# Substitutions in a minibinder against an actinomycete 24 kDa surface protein

A helical glutamate, set between a pair of aspartates and a patch of leucine and alanine, marked this site on the 24 kDa surface protein from Actinomycetes. Beside it ran a loop rich in threonine and proline.

Target sequence: MTVESTGFKASDVLAGNLQKVLTDVTALSLVGKQLHWNITGEGFRSLHLYLDEVVGIAREASDEVAERMRALQVVPNGLPEVVAQRNTLPTVPETIIKTDDAEELALAAINAAVSTMRQVHEKVDAEDSASADILNDYIRRLEQQAWFIRSQNGQA

Starting binder: QRLSPAELNALMLELRPFFRRLREAGRTPSTRASPAQRREARRLARAVAASGDQGATNFYRYAANRFFNPEEYRELSRLLDQ

Predicted starting complex, target first:
Amino acid sequence: MTVESTGFKASDVLAGNLQKVLTDVTALSLVGKQLHWNITGEGFRSLHLYLDEVVGIAREASDEVAERMRALQVVPNGLPEVVAQRNTLPTVPETIIKTDDAEELALAAINAAVSTMRQVHEKVDAEDSASADILNDYIRRLEQQAWFIRSQNGQA
Amino acid sequence: QRLSPAELNALMLELRPFFRRLREAGRTPSTRASPAQRREARRLARAVAASGDQGATNFYRYAANRFFNPEEYRELSRLLDQ
């Protein structure tokens, strides 16, 4: 059975690697909001605002990766059960959390999502450099936010 | 076999205070950690590895990289990969 190809069709490897990224950035938007809502203590205002910036970047990334997957003729999966089961972010408490604890969790969550992008980057770039350009953009933007968050209280 | 949400929360309640204490003590990777700090780091790395939880592993790896010198970090990272 042969269907006329329109070109740019992702392999199972590319589709799987883009799905890993989608899953983590979707989870990051949820974790970021959870922390954004529930922090208390010194430095609340700045962390509150940085977390919402991270959420915005994560949501843009999820949309751009998912739409790229569709352009490559594969189906993105953003269903809640898939995101919950397959993401690589740290678990965060379901309680009110002190700002310095929340900052550490936020940085670890950002780093997990960025690490996924960096880990898949070589194979993504080899098959589809346009998809790698998407990853490059969000790696830069998320690492910049991690720098801003880490610097507000002098943590290395 | 995965930890329950409660078991995973309990693991994180051990991890976060340990690394918070290292941060508050001013630990940096430029010096060797004390024997007690290294013992506890190894115990926690084994607990994380046994959990099979990727999120806890990522948290540990991120935090340990900030506080342990390269030799200590390589040992802890190896334990996480068990």
């Amino acid at each position: 059975m042969t269907v006329e190809s329109t070109g740019f069709k992702a392999s199972d490897v590319l589709a799987g690697n883009l799905q890993k990224v989608l899953t983590d950035v979707t989870a990051l938007s949820l974790v970021g909001k959870q922390l954004h809502w529930n922090i208390t203590g010194e430095g609340f205002r700045s962390l509150h605002l940085y977390l919402d910036e991270v959420v915005g970047i994560a949501r843009e990334a999820s949309d751009e990766v998912a739409e790229r997957m569709r352009a490559l003729q594969v189906v993105p999966n953003g269903l809640p059960e898939v995101v919950a089961q397959r993401n690589t972010l740290p678990t965060v408490p379901e309680t009110i959390i002190k700002t310095d604890d929340a900052e550490e969790l936020a940085l670890a969550a950002i780093n997990a999502a960025v690490s996924t992008m960096r880990q898949v980057h070589e194979k993504v770039d080899a098959e589809d450099s346009a998809s790698a350009d998407i990853l490059n953009d969000y790696i830069r933007r998320l690492e910049q936010q991690a720098w801003f968050i880490r610097s507000q209280n002098g943590q290395a | 076999q995965r930890l329950s949400p409660a078991e995973l929360n309990a693991l994180m309640l051990e991890l976060r205070p340990f690394f918070r204490r290292l941060r508050e003590a001013g630990r940096t990777p430029s010096t060797r950690a004390s024997p007690a700090q290294r013992r506890e780091a190894r115990r926690l790395a084994r607990a994380v590895a046994a959990s099979g939880d990727q999120g806890a592993t990522n948290f540990y790896r991120y935090a340990a990289n900030r506080f342990f010198n390269p030799e200590e970090y390589r040992e802890l990272s190896r334990l996480l990969d068990q």

All structures and outcomes here were computed, with no affinity measurements behind them. Each mutant was made from, and compared with, the baseline, meaning the best design up to that point. Residues cited with numbers up to 82 belong to the binder, and higher numbers to the target.

1. Changing tyrosine 62 to phenylalanine gave a poorer predicted binder. Tyr62, on binder helix 3, had rested against the target's Leu107, Ala108 and Asn111. The mutant could not be placed reliably, so the contacts did not explain the result.

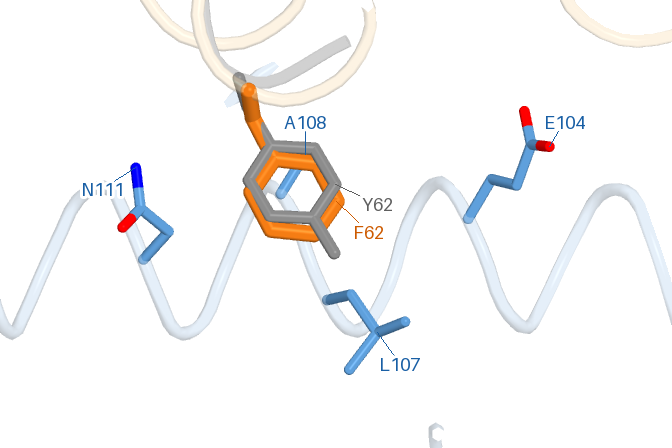
Tyrosine 62 (gray) to phenylalanine (orange), with target Glu104, Leu107, Ala108 and Asn111 in blue. Only one of the repeated predictions is pictured each time, with dashes for its possible hydrogen bonds; the text follows the consensus of the predictions, so the two can differ.

2. With arginine 16 to tyrosine and asparagine 58 to phenylalanine, predicted affinity fell. Arg16 on helix 1 had formed a salt bridge with Asp101, and Asn58 on helix 3 a hydrogen bond to the Thr88 backbone. No dependable complex emerged, and neither substitution could be blamed alone.

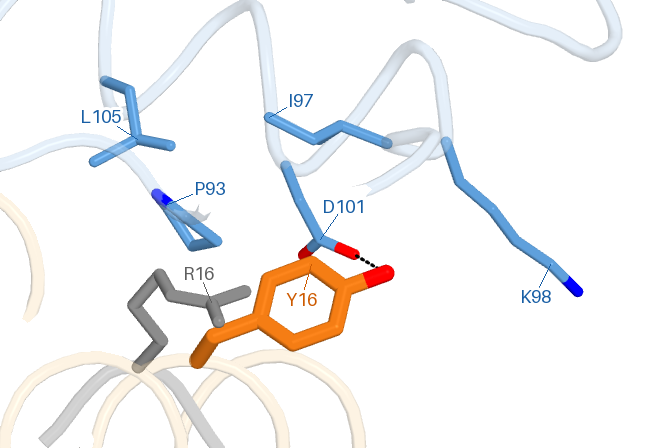
Arginine 16 to tyrosine, near target Pro93, Asp101 and Leu105.

3. Glutamate 24 to arginine, together with glutamine 54 to alanine, improved predicted binding, and both entered the baseline. On helix 1, Glu24 had faced the like-charged Asp100, whereas Arg24 formed a salt bridge with it. Ala54 on helix 3 still touched Thr88, while Arg66 lost its hydrogen bond to Gln155. Turning repulsion into attraction plausibly helped, though it was not tested separately.

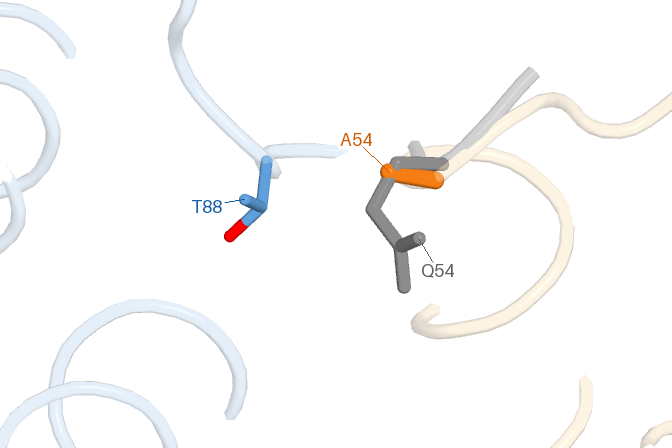
Glutamine 54 to alanine, beside target Thr88.

4. Arginine 16 to leucine made a far better predicted binder and was carried forward. In the baseline, Arg16 had touched only Leu105, but Leu16 nestled among Pro93, Asp101 and Leu105. Asn9 and Met12 gained contacts with the target loop, while Ala54 and Asn58 let go of Thr88. A compact hydrophobic side chain probably suited this proline and leucine surface better than a charged one.

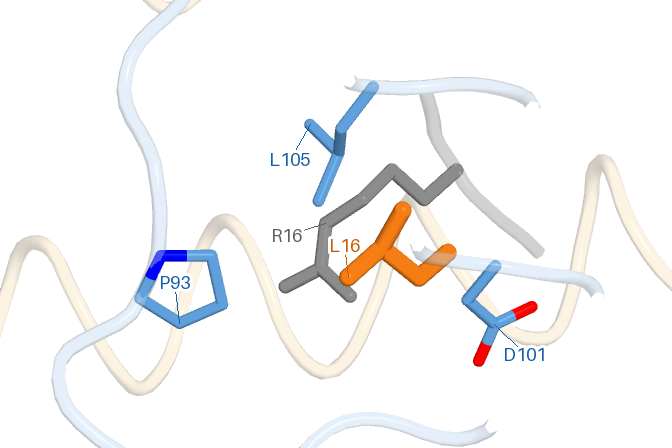
Arginine 16 to leucine, among target Pro93, Asp101 and Leu105.

5. Tyrosine 62 to phenylalanine, repeated on this baseline, left predicted binding essentially unchanged. Either ring lay against Leu107, Ala108 and Asn111, suggesting that the hydroxyl was dispensable here. The contrast with mutant 1 showed how a substitution's effect can depend on the rest of the design.

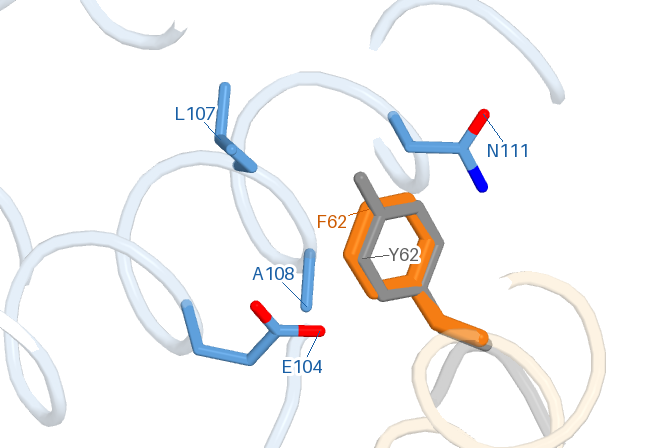
Tyrosine 62 to phenylalanine, facing target Leu107, Ala108 and Asn111.

6. The mutant combining leucine 13 to methionine and arginine 23 to tyrosine came out behind in the prediction. On helix 1, Met13 preserved the contact with Pro93. Arg23 had formed salt bridges with Asp100, Asp101 and Glu104, but Tyr23 turned to Gly154 and Gln155. Leaving that acidic cluster was a plausible cost.

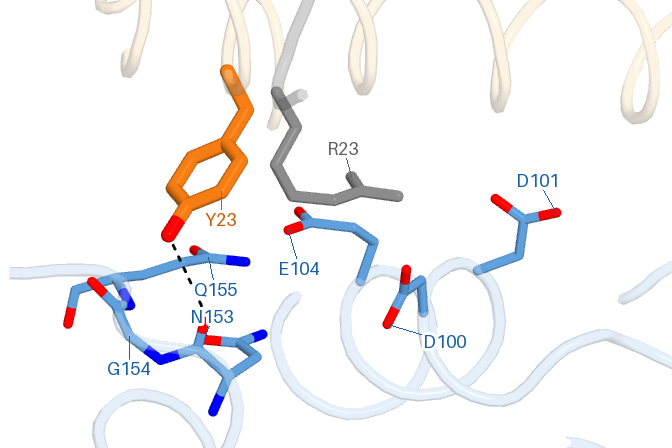
Arginine 23 to tyrosine, with target Asp100, Asp101, Glu104, Gly154 and Gln155.

7. Arginine 20 to tyrosine plus alanine 63 to leucine sharply reduced predicted binding. Tyr20 on helix 1 traded a salt bridge with Asp101 for a hydrogen bond to Asp100, and Arg23 lost its own bridge to Asp100. Position 63 on helix 3 only grazed Glu104 either way, so the visible losses centred on helix 1.

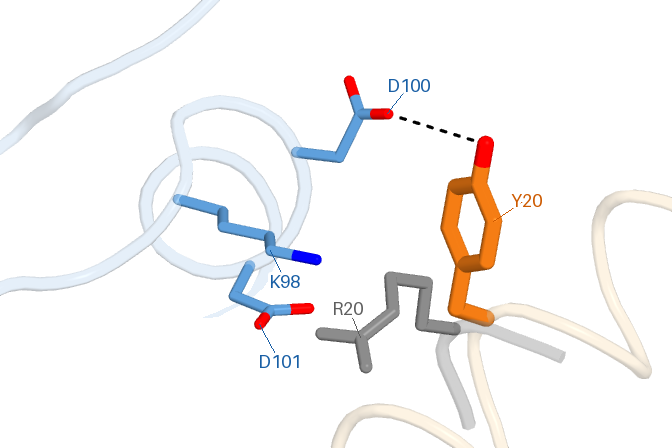
Arginine 20 to tyrosine, near target Lys98, Asp100 and Asp101.

8. When asparagine 9 to lysine accompanied arginine 20 to tyrosine, predicted affinity fell steeply. Lys9 on helix 1 touched Pro93 and Thr95 but lacked asparagine's hydrogen bond to the Glu94 backbone. The bridge from position 20 to Asp101 vanished, as did those from Arg23 and Arg24 to Asp100, although Arg23 picked up Glu103. Both Tyr20 mutants thus suggested, without isolating it, a need for positive charge there.

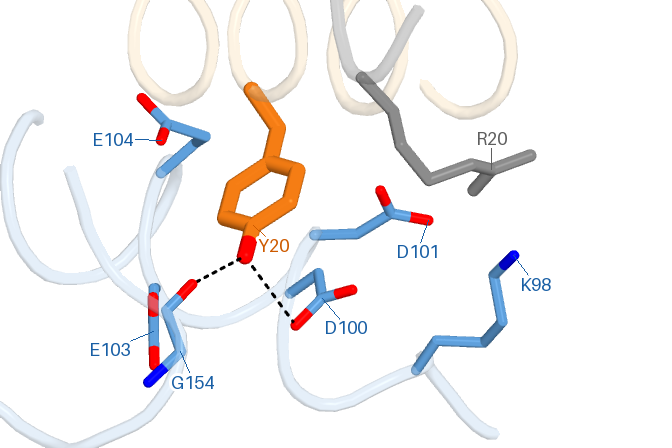
Arginine 20 to tyrosine, with target Asp100, Asp101, Glu103 and Glu104.

9. Pairing arginine 23 to tyrosine with arginine 24 to lysine produced a poorer predicted binder. Tyr23 again left the acidic cluster for Gln155. Lys24 kept the positive charge but found no lasting partner, so neither position bridged to Asp100, which probably contributed.

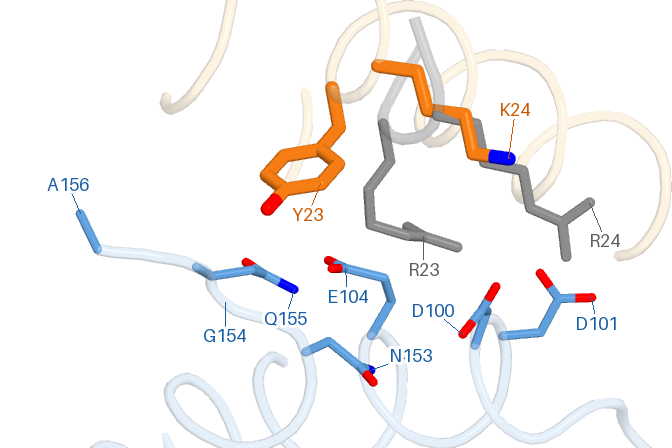
Arginine 23 to tyrosine and arginine 24 to lysine, near target Asp100, Asp101, Glu104 and Gln155.

10. Leucine 13 to methionine with tyrosine 62 to valine came out far behind in the prediction. Met13 still met Pro93, although nearby Leu8 lost Thr91. Val62 touched Ala108 and Asn111 but no longer Leu107, perhaps being too short to cover the surface a ring had spanned.

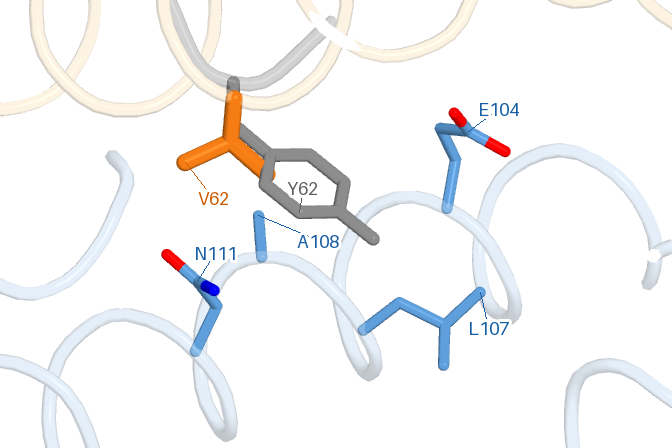
Tyrosine 62 to valine, facing target Leu107, Ala108 and Asn111.

11. With glycine 55 to tryptophan and tyrosine 62 to isoleucine, predicted binding was greatly reduced. Gly55 on helix 3 had shared a backbone hydrogen bond with Thr91, an approach probably too close to admit tryptophan. The ring at position 62 was also gone, and without a trustworthy placement the cause remained uncertain.

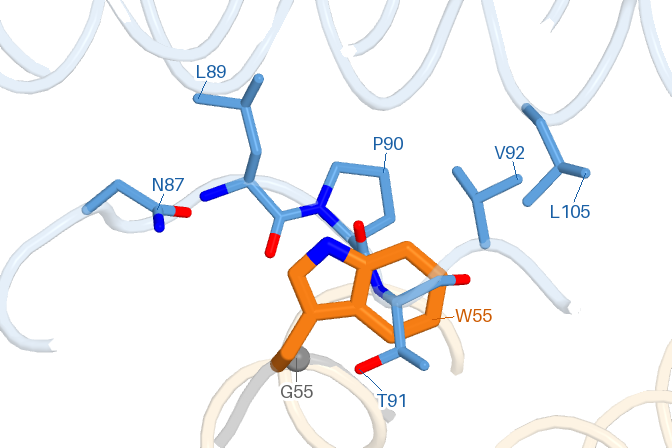
Glycine 55 to tryptophan, laid onto the baseline's pose beside target Leu89, Pro90, Thr91 and Val92.

12. Tyrosine 62 to phenylalanine and phenylalanine 67 to tyrosine raised predicted affinity, and both joined the baseline. Phe62 kept the same partners. On helix 3, Phe67 had only brushed Glu104, whereas Tyr67 leaned on it and formed a hydrogen bond. Since Phe62 alone had been neutral in mutant 5, the new hydroxyl at position 67 probably supplied the gain.

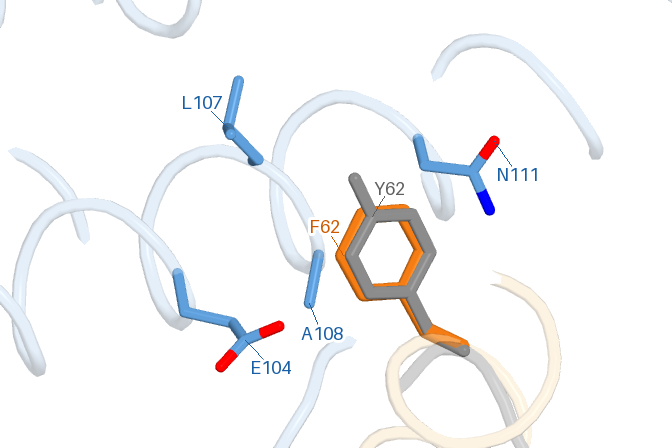
Tyrosine 62 to phenylalanine, with target Glu104, Leu107, Ala108 and Asn111.

13. Alanine 63 to histidine yielded a far poorer predicted binder. His63 formed hydrogen bonds with Glu104, which alanine had scarcely reached. However, Arg20 lost packing against Lys98 and Asp101, and Arg23 its hydrogen bond to the Asp100 backbone. The larger side chain may have unsettled the neighbouring arginines by more than its own bonds repaid.

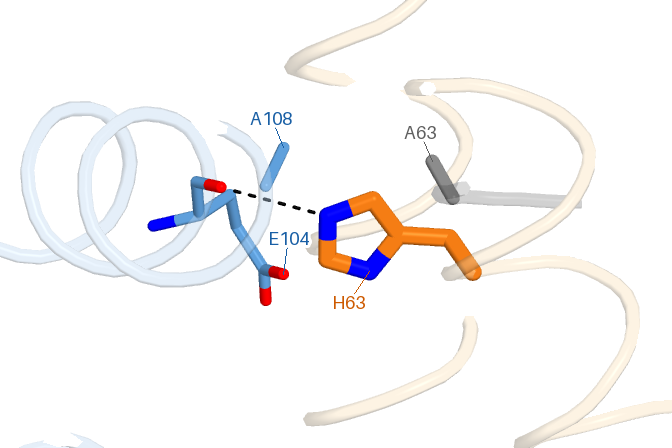
Alanine 63 to histidine, near target Glu104 and Ala108.

14. After alanine 54 to glutamine and alanine 56 to proline, predicted binding held level, and the baseline stood. Neither residue at position 54 engaged the target steadily. Proline has no backbone amide hydrogen, and Pro56 on helix 3 exchanged a hydrogen bond to Thr91 for packing against it. Asp53 also lost Thr91, and Phe59 lost Ala108, at no evident net cost.

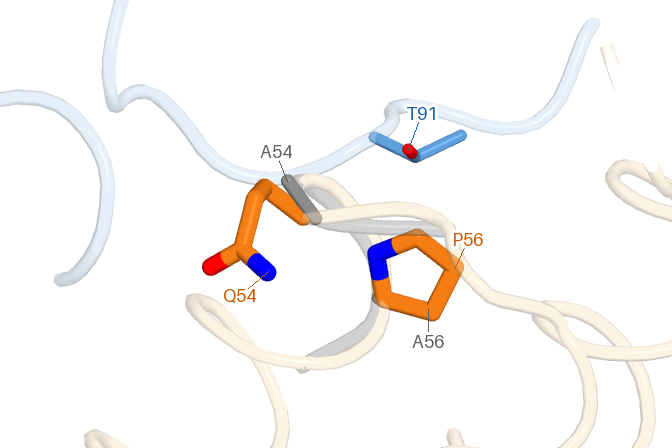
Alanine 56 to proline and alanine 54 to glutamine, beside target Thr91.

15. Aspartate 53 to arginine made no appreciable difference to predicted affinity and was not kept. This binder loop position lost its hydrogen bond to Thr91, as did Ala56, suggesting that those bonds added little.

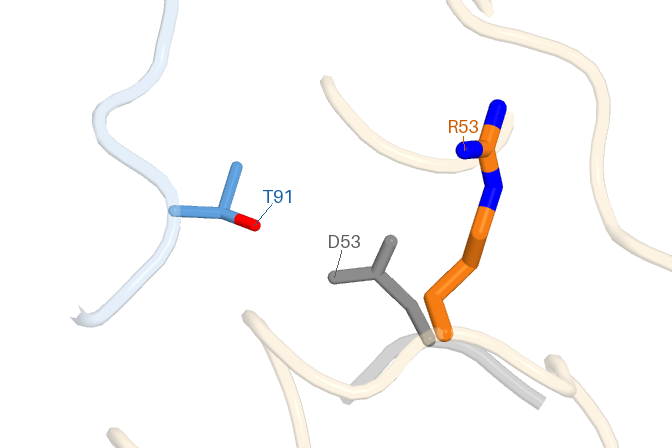
Aspartate 53 to arginine, beside target Thr91.

16. Arginine 39 to alanine with arginine 42 to glutamate roughly tied the baseline in the prediction, and neither was retained. Both positions lay on helix 2, without stable target contacts before or after, which probably explained the tolerance. Arg66 lost its hydrogen bond to Gln155 without apparent penalty.

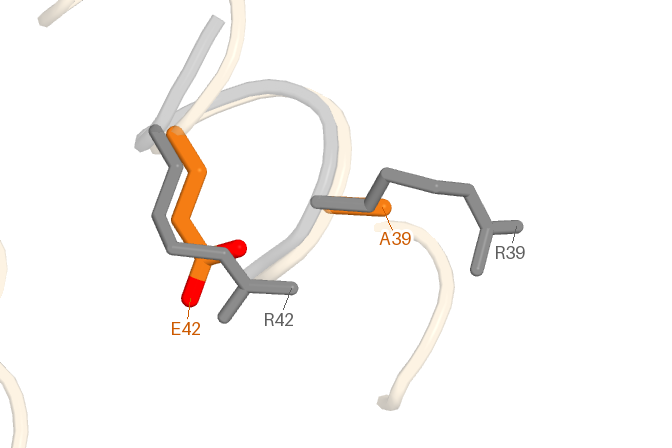
Arginine 39 to alanine and arginine 42 to glutamate, with no target residue near enough to draw.

17. Combining aspartate 53 to arginine with serine 77 to asparagine left predicted binding about the same, so the baseline stayed. Position 77 on helix 4 had no regular partner in either form. Hydrogen bonds from positions 53 and 56 to Thr91 again proved expendable, as did one from Arg23 to the Asp100 backbone.

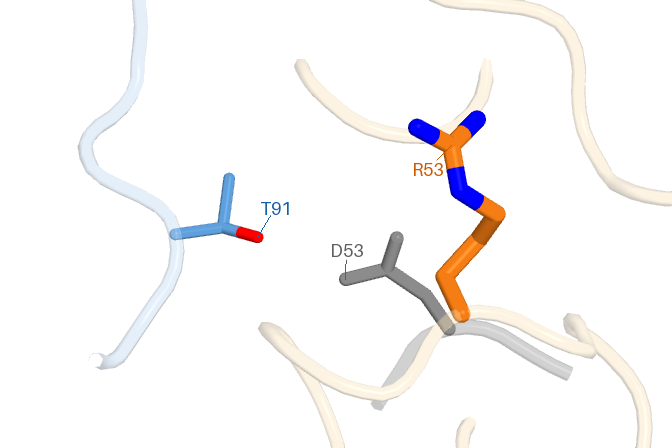
Aspartate 53 to arginine, shown with target Thr91.

18. Arginine 20 to lysine and asparagine 58 to tyrosine reduced predicted binding. Tyr58 gave up Thr88 for contacts with Pro90, Ala108, Asn111 and Ala112. Lys20 bridged to both Asp100 and Asp101, but Arg23 lost its bridges to them. That rearrangement may have outweighed the added packing, though the two substitutions were not separated.

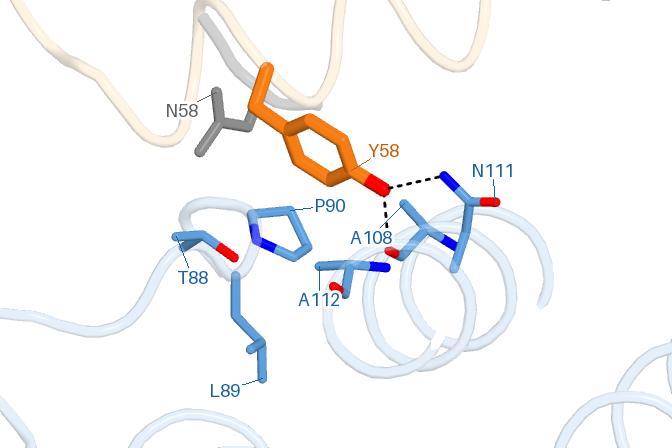
Asparagine 58 to tyrosine, among target Thr88, Pro90, Ala108, Asn111 and Ala112.

19. With methionine 12 to glutamine and glycine 55 to tyrosine, predicted affinity fell sharply. Met12 on helix 1 had covered Thr91 and Pro93, and Gly55 had met Thr91 backbone to backbone. The mutant had no convincing docked arrangement, so lost hydrophobic contact and crowding at the loop both remained possible causes.

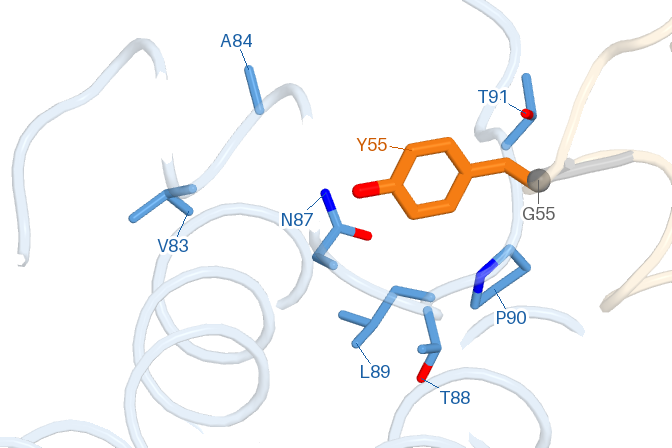
Glycine 55 to tyrosine, laid onto the baseline's pose near target Thr88, Leu89, Pro90 and Thr91.

Mutant 12 was the best design overall, carrying Leu16, Arg24, Ala54, Phe62 and Tyr67. It was a far better predicted binder than the start, and its interface was modelled with confidence.

Final binder: QRLSPAELNALMLELLPFFRRLRRAGRTPSTRASPAQRREARRLARAVAASGDAGATNFYRFAANRYFNPEEYRELSRLLDQ

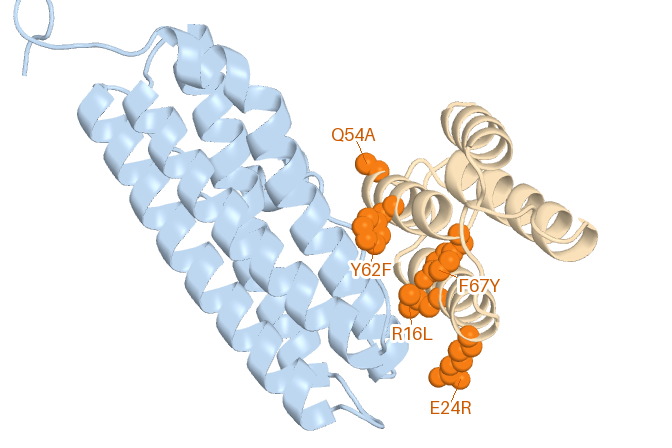
The whole final complex, with the target pale blue, the binder pale orange and side chains that differ from the start as orange spheres.

Against this target, the predictions favored arginines at binder positions 20, 23 and 24, facing the acidic cluster of Asp100, Asp101 and Glu104. Earlier on helix 1, they favored leucine at 16, between the target's Pro93 and Leu105, with Leu8, Asn9, Met12 and Leu13 lining the target loop. On helix 3, the preferred arrangement had glycine at 55 against Thr91, an aromatic ring at 62 over Leu107 and Ala108, a small alanine at 63, and tyrosine at 67 bonding to Glu104. Phe59 spanned the target's loop and helix but was never varied.

The predictions argued against an acidic residue opposite Asp100, tyrosine at 20 or 23, bulk at 55 or 63, and valine or isoleucine at 62, although most of these warnings came from paired substitutions. Added contacts brought no predicted benefit when they came at the expense of the arginines' hold on the acidic cluster.